# Nanobody design review: a bacterial ACT domain-containing protein

Target, an ACT domain-containing protein from bacteria: MATRKEFSVTMENRPGTLAQMCAELAERNVNVVALMSIEHGGKSLVRMLVDKPAPAVKALDALGYQYSQGEVLTTAVANRPGTLGKVVKVLGEAGVNINYAYLGAEGEGQRHLLLVLSVSDTERGKTLVK

Starting nanobody, numbered sequentially along the chain: EVQLVESGGGLVQPGGSLTLSCAASGFSLLYRVLAWYRQAPGKKRELVAGIDFGGSTKYMDSVKGRFTISRDNAKNSVYLQMNSLRAEDTAVYYCARVAQTDEPGFGKPYSWGQGTLVTVSS

The predicted pose of the binder on its target:
Amino acid sequence: MATRKEFSVTMENRPGTLAQMCAELAERNVNVVALMSIEHGGKSLVRMLVDKPAPAVKALDALGYQYSQGEVLTTAVANRPGTLGKVVKVLGEAGVNINYAYLGAEGEGQRHLLLVLSVSDTERGKTLVK
Amino acid sequence: EVQLVESGGGLVQPGGSLTLSCAASGFSLLYRVLAWYRQAPGKKRELVAGIDFGGSTKYMDSVKGRFTISRDNAKNSVYLQMNSLRAEDTAVYYCARVAQTDEPGFGKPYSWGQGTLVTVSS
Repeated sequence: MATRKEFSVTMENRPGTLAQMCAELAERNVNVVALMSIEHGGKSLVRMLVDKPAPAVKALDALGYQYSQGEVLTTAVANRPGTLGKVVKVLGEAGVNINYAYLGAEGEGQRHLLLVLSVSDTERGKTLVK
Repeated sequence: EVQLVESGGGLVQPGGSLTLSCAASGFSLLYRVLAWYRQAPGKKRELVAGIDFGGSTKYMDSVKGRFTISRDNAKNSVYLQMNSLRAEDTAVYYCARVAQTDEPGFGKPYSWGQGTLVTVSS
């Protein structure tokens, strides 16, 4: 697995805020590779991976959003039944807890998915899955 | 080039009317919240009116009933119709992009035009 930077963005849980963020990212030619958005504590929590972190920071700073960057594990999984389960089983057997997971785009033609994982032990998780 | 360009400012007598325009270039106003601000000589730049991408509007009390903000997404433009102008409306007027909030125009401004001067004088 490889580590990647993840943005965690807090915004108002109100219609249009995610759309505004996406518009500002697109204006700066930032592609969203993976994203999850969930209601949390009366606000929206957005976690995302982008192809160009520096211009993404400029967009988030311009909008005045609270955000942080952290590390997550990523790996490509074949887009077929059972492949995701095999990866997460390896982590479970090693005692590495998964805090959250989501999927993004990987490669051409939808043959692979990008699996994004927040885990309890990033360094250990990094060595367990190729 | 990404920019907002204001136009329509000028000299007008008290009680008169002007329409300000704000044209966006290099980006779409779709999914953007726009506001008009103004800055009188020696004063802080202040909010005048805001409009979100759903068309909801908010006006400061000093202009409510006299000014109307509108948008035309097909022309990629926002307008400020100013009626019953007063000497205290004399200012440089700025178009701005602002963050989405519960109150249209109350979000943080993050992008500005160059401004257009409005002078209300005999």

All structures and outcomes here were computed, and none was measured by experiment.

## R32K and F53W

The first mutant edited the binder's CDR1 and CDR2. R32 had formed salt bridges with target E24 and E27 and a hydrogen bond to the A23 backbone, while F53 rested on target G16. By the model, the mutant was far less likely to bind than the starting sequence. It could not be placed reliably, and neither edit could be singled out.

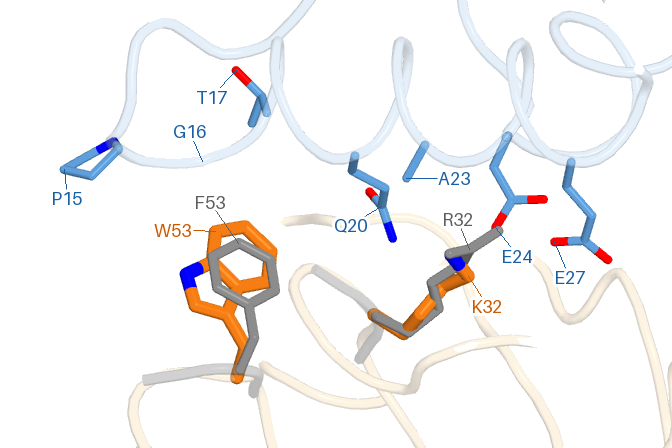
R32K and F53W near target G16, A23, E24 and E27, with old side chains gray, new ones orange and target residues blue. The close-ups each come from a single predicted structure, whose polar contacts are dashed; some don't hold up in repeat predictions, and the text doesn't count them.

## T101E and Y110N

In CDR3, the T101 backbone had hydrogen-bonded to target R14, and Y110 had hydrogen-bonded to target E24 while covering A62 and L63. Predicted binding became far less likely than for the parent sequence. No dependable pose emerged, though losing the aromatic ring was one plausible cause.

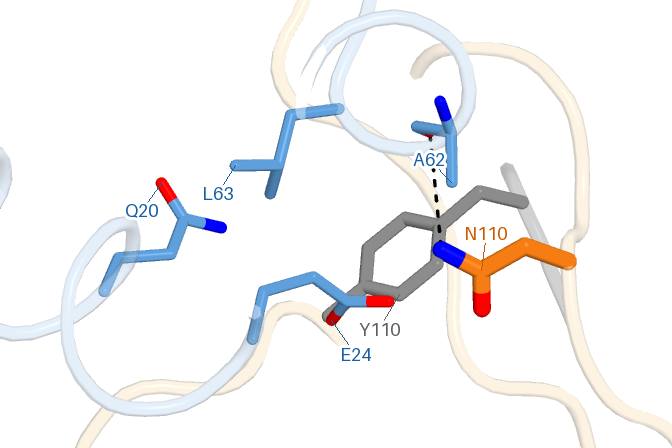
Y110N beside target E24, A62 and L63.

## D102Y and K108Y

Tyrosines replaced binder D102, which had paired with target R14, and binder K108, which had hydrogen-bonded to the target's D61 backbone. The model judged this mutant less likely to bind. Its placement was uncertain, so any cost of removing those charged groups remained an inference.

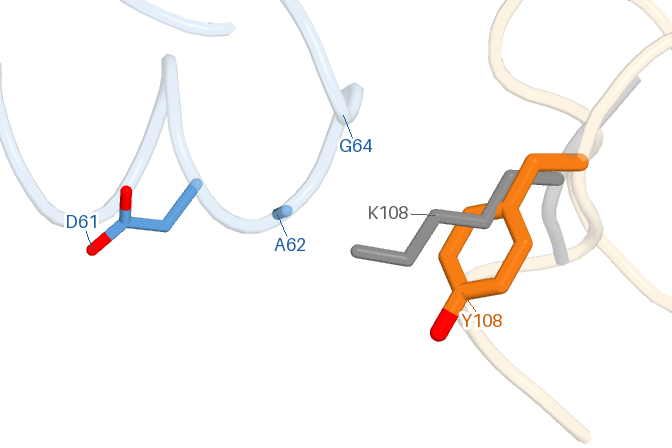
K108Y near target D61, A62 and G64.

## V98Y and K108N

Binder V98 had bonded to target Q20 through its backbone, and binder K108 had reached target D61. With both replaced, the nanobody was much less likely to bind, by the model. No trustworthy contacts were available to explain why, and the starting design remained the parent sequence.

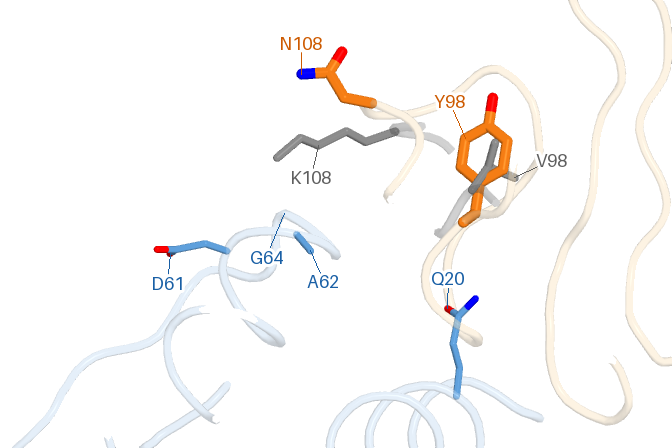
V98Y and K108N laid onto the earlier pose, with target Q20, D61, A62 and G64.

## F53L and V98L

Leucine went in at binder F53, which had lain against target G16, and at binder V98, whose backbone met target Q20. The computed likelihood of binding fell. Both leucines preserved those contacts, but binder Q100 and K108 lost their hydrogen bonds to the target backbone at P15 and D61, suggesting a shift in how CDR3 sat.

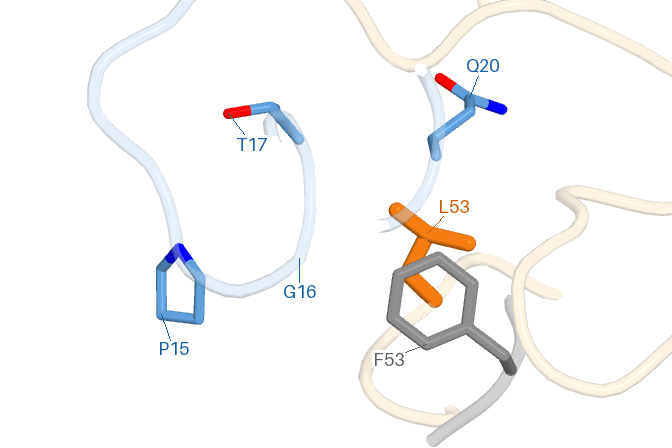
F53L beside target P15, G16, T17 and Q20.

## G54N and A99G

G54 in CDR2 had made no lasting contact, and A99 in CDR3 had only grazed target Q20 and L63. This mutant was more likely to bind, by the model, and became the parent sequence.

N54 hydrogen-bonded to the target's P15 backbone, while G99 brushed target A62 and L63. Binder D52 gained a salt bridge with target R14, and binder F53 spread onto target T17 and Q20. In exchange, binder V98 let go of target Q20, and binder Q100 of target P15 and T17. Together the edits seemed to seat CDR2 more fully against the target's R14–G16 loop.

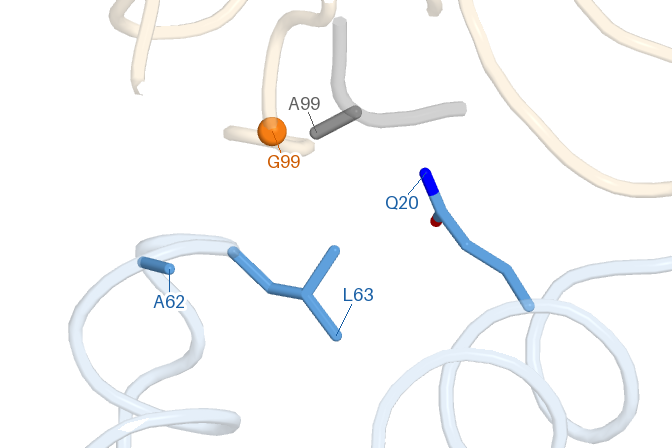
A99G near target Q20, A62 and L63.

## R32K and K58N

Binder R32 had bridged target E24 and E27, whereas K58 in CDR2 had no regular partner. The model rated the mutant far less likely to bind and found no convincing pose. This echoed the earlier mutant containing R32K, suggesting that lysine could not replace arginine's broad, multidirectional hydrogen bonding, although the edit was never tested alone.

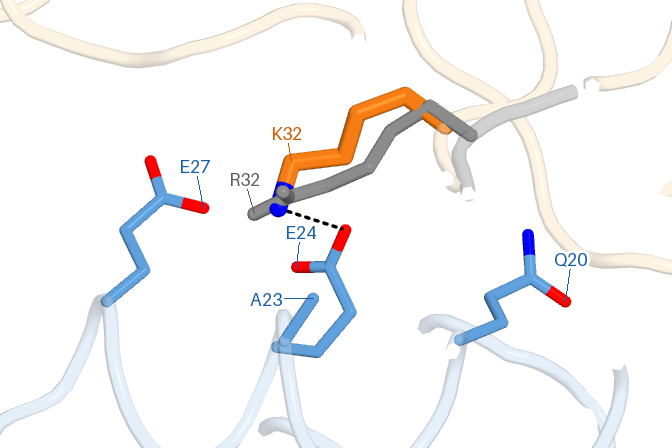
R32K facing target Q20, A23, E24 and E27.

## P104A and Y110W

In CDR3, P104 had leaned on target E12, and Y110 had engaged target E24 and A62. Modelled binding was about as likely as before, so the parent sequence was kept. A104 made no steady contact, and W110 held only target A62. Binder T101 gained a hydrogen bond to target R14, while binder D102 lost a salt bridge with target K43. A large ring at binder position 110 may have sufficed without tyrosine's hydroxyl.

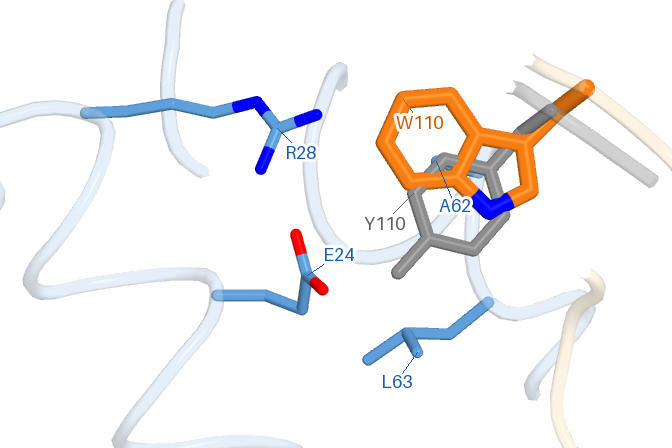
Y110W among target E24, R28, A62 and L63.

## Q100R

Q100 in CDR3 had hydrogen-bonded to target R14, touched Q20 and Y65, and made a backbone-to-backbone bond with L63. The edit made binding more likely in the model and was carried forward. R100 retained only the target L63 and Y65 contacts, and binder D102 lost its pairing with target K43. The contacts did not explain the gain, though a positive charge might have suited the vicinity of target E12.

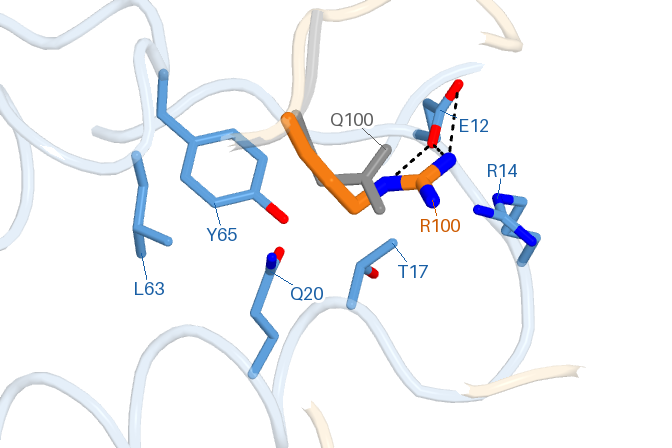
Q100R with target E12, R14, Q20, L63 and Y65.

## F53W and Y110N

Binder F53 had covered target G16, T17 and Q20, and binder Y110 had lain against target E24 and A62, hydrogen-bonding to the former. Binding was far less likely for this mutant, according to the model.

W53 kept the old contacts and added target R14 and a hydrogen bond to the P15 backbone. N110 touched target A62 and bonded to its backbone but no longer reached target E24. Binder Y31 and G99 picked up target Q20, while binder R32 lost its hydrogen bond to target A23. Since the tryptophan had gained contacts, the missing ring at position 110 seemed the likelier cause, though the two edits were not separated.

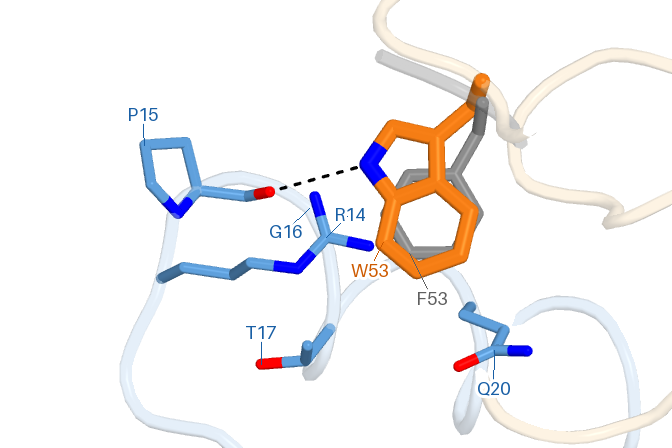
F53W beside target R14, P15, G16, T17 and Q20.

## V33I and T101I

V33 in CDR1 had only skimmed target Q20, as T101 in CDR3 had target E12. With isoleucine at both, the nanobody was predicted to be more likely to bind, and it became the parent sequence. I33 still hardly reached target Q20, and I101 had no stable partner. The binder's G99 backbone gained a hydrogen bond to target Q20, while R100 lost its bond to target L63. The benefit was probably indirect, through loop shape.

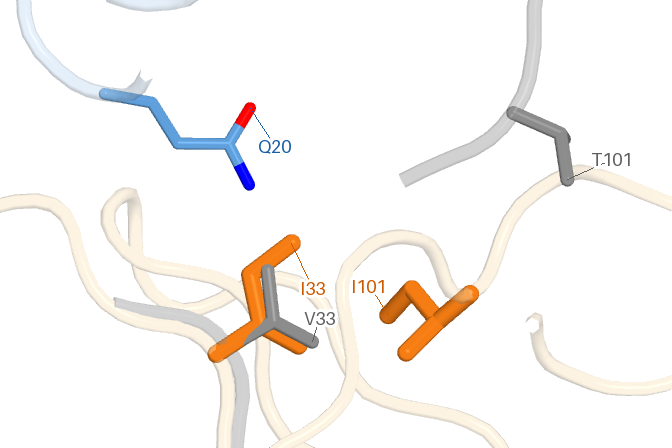
V33I and T101I near target Q20, with the old binder laid onto the new pose.

## D52Y and Y110I

D52 in CDR2 had formed a salt bridge with target R14, and Y110 in CDR3 had held target E24 and A62. The modelled chance of binding dropped sharply. Y52 only grazed target R14, and I110 kept target A62 but lost E24. Binder Y31 also came away from target G16, and binder F53 from target R14. Either edit could have been responsible, since tyrosine offered no charge to pair with the arginine, and isoleucine was hydrophobic without having a ring's broad face.

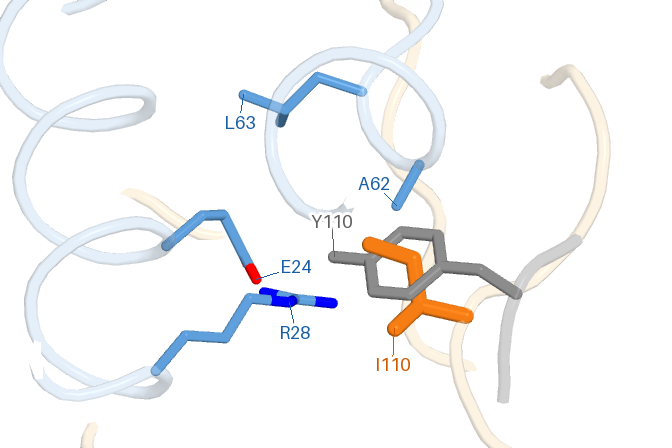
Y110I among target E24, R28, A62 and L63.

## G99L and R100E

In CDR3, the G99 backbone had hydrogen-bonded to target Q20, and R100 had rested on target G64 and bonded to its backbone. The mutant came out much less likely to bind in the model.

L99 preserved the bond to target Q20 and reached target Y65. E100 lost target G64 and placed its negative charge near target E12. Among other shifts, binder R97 ended up near the likewise positive target R28, although binder D102 no longer sat close to target E12. Repulsion at position 100 would fit the earlier gain from arginine there, but the added bulk at position 99 may also have mattered.

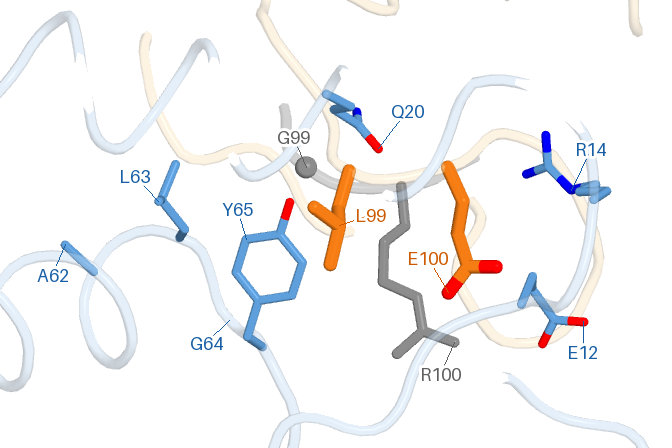
G99L and R100E with target E12, Q20, G64 and Y65.

## L30T

L30 in CDR1 had made no consistent contact with the target. The predicted likelihood of binding was essentially unchanged, and the edit was not kept. T30 found no partner either, so the position probably lay outside the working interface.

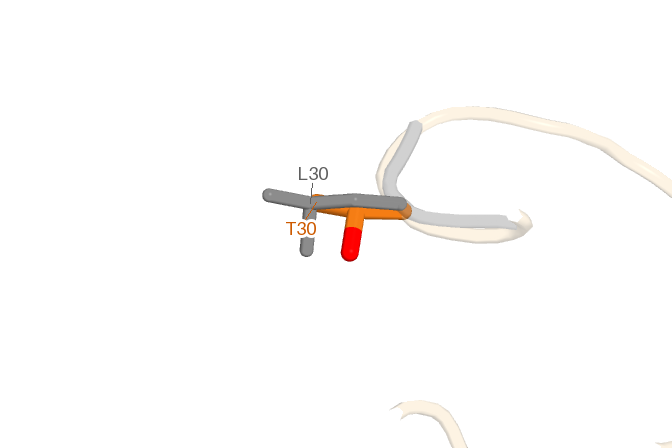
L30T, with no target residue close enough to be drawn.

## F53E and R100T

Binder F53 had stretched across target R14, G16, T17 and Q20, while binder R100 had engaged target G64. By the model, replacing both left the nanobody far less likely to bind. The pose was too uncertain to read. A carboxylate would plausibly have been costly to bury where the ring had lain, but the loss of the arginine could have contributed too.

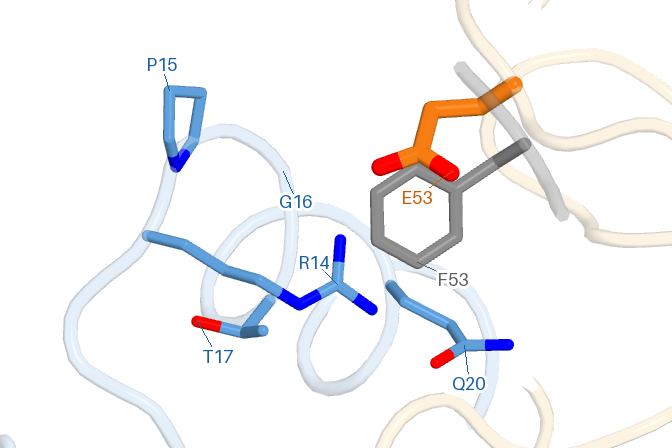
F53E near target R14, P15, G16, T17 and Q20.

## D52T and F53L

These edits fell side by side in CDR2, where D52 had paired with target R14 and F53 had covered target R14, G16, T17 and Q20. The model found the mutant less likely to bind than the parent sequence.

T52 had no lasting partner, and L53 retained only target G16. Binder Y31 exchanged target G16 for A23, binder V2 met target E27, and the binder's I101 backbone bonded to target R14. These contacts apparently did not make up for the lost salt bridge and the smaller hydrophobic footprint.

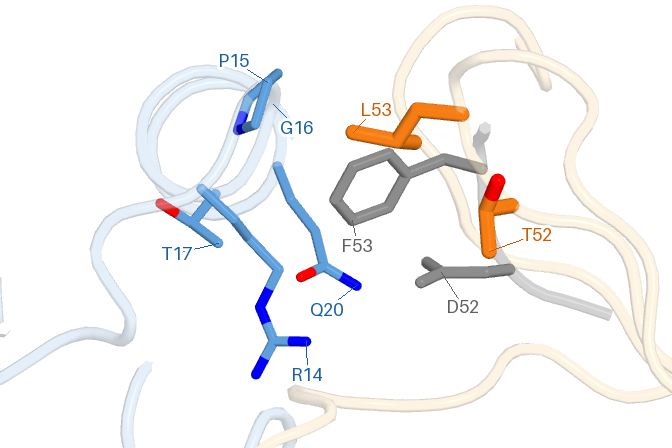
D52T and F53L facing target R14, G16, T17 and Q20.

## F53K

Lysine replaced binder F53, whose ring had lain over target R14, G16, T17 and Q20. This single edit made computed binding far less likely. K53 still touched target G16 and Q20 but not R14 or T17, and binder Y31 lost target G16. A thin, flexible chain was probably a poor substitute for a flat ring, and a positive charge near target R14 may have added to the cost.

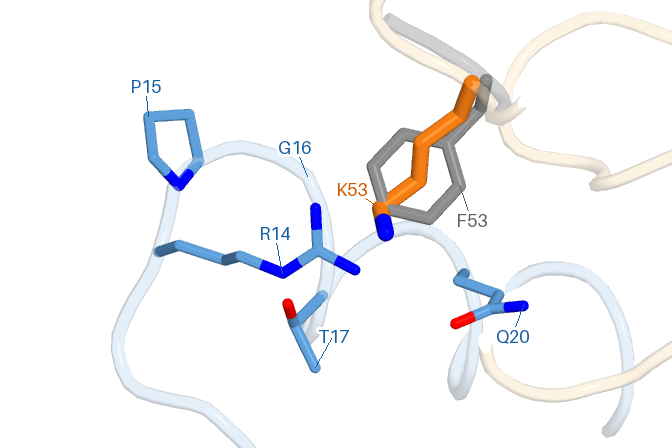
F53K beside target R14, P15, G16, T17 and Q20.

## The final design: V33I, G54N, A99G, Q100R and T101I

Best sequence overall: EVQLVESGGGLVQPGGSLTLSCAASGFSLLYRILAWYRQAPGKKRELVAGIDFNGSTKYMDSVKGRFTISRDNAKNSVYLQMNSLRAEDTAVYYCARVGRIDEPGFGKPYSWGQGTLVTVSS

By the model, this nanobody was far more likely to bind than the starting sequence, though its interface was predicted with only moderate confidence.

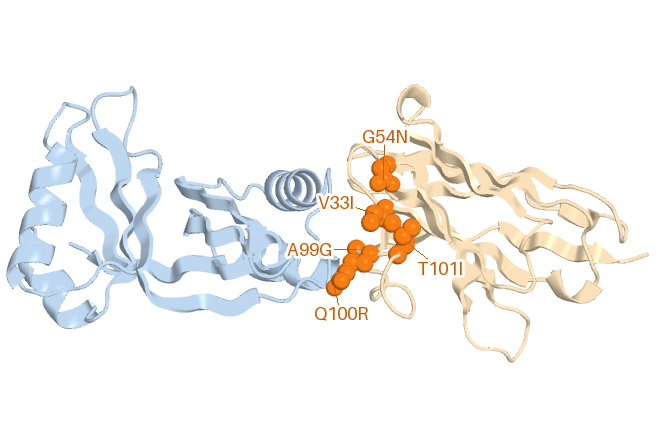
The whole final complex, with the target pale blue, the binder pale orange and the side chains that differ from the start as orange spheres.

## What the predictions favored

On the target's helix, the predictions favored arginines at binder positions 32 and 97, both paired with target E24 and E27, with binder Y31 lying over target G16, A19 and Q20. Binder Y31 and R97 were never edited, so their roles rested on contacts alone. Position 110 appeared to need an aromatic ring against target A62, with tyrosine or tryptophan both serving.

At the target's R14–G16 loop, the model preferred an aspartate at binder position 52 to pair with the arginine, and a phenylalanine at 53 to cover the loop and the start of the helix. In CDR3, it favored a glycine at 99, whose backbone met target Q20, and an arginine at 100 against target G64. G54N with A99G, and V33I with T101I, were tested only as pairs and may have helped by positioning the loops. Binder D102 remained near the like charge of target E12, a possible weak point.

The predictions argued against lysine at binder position 32, loss of the acid at 52, a charged or smaller residue at 53, an acid at 100 and a non-aromatic residue at 110. Of those edits, only F53K was tested alone, so the other cautions were inferred from mutants carrying two edits.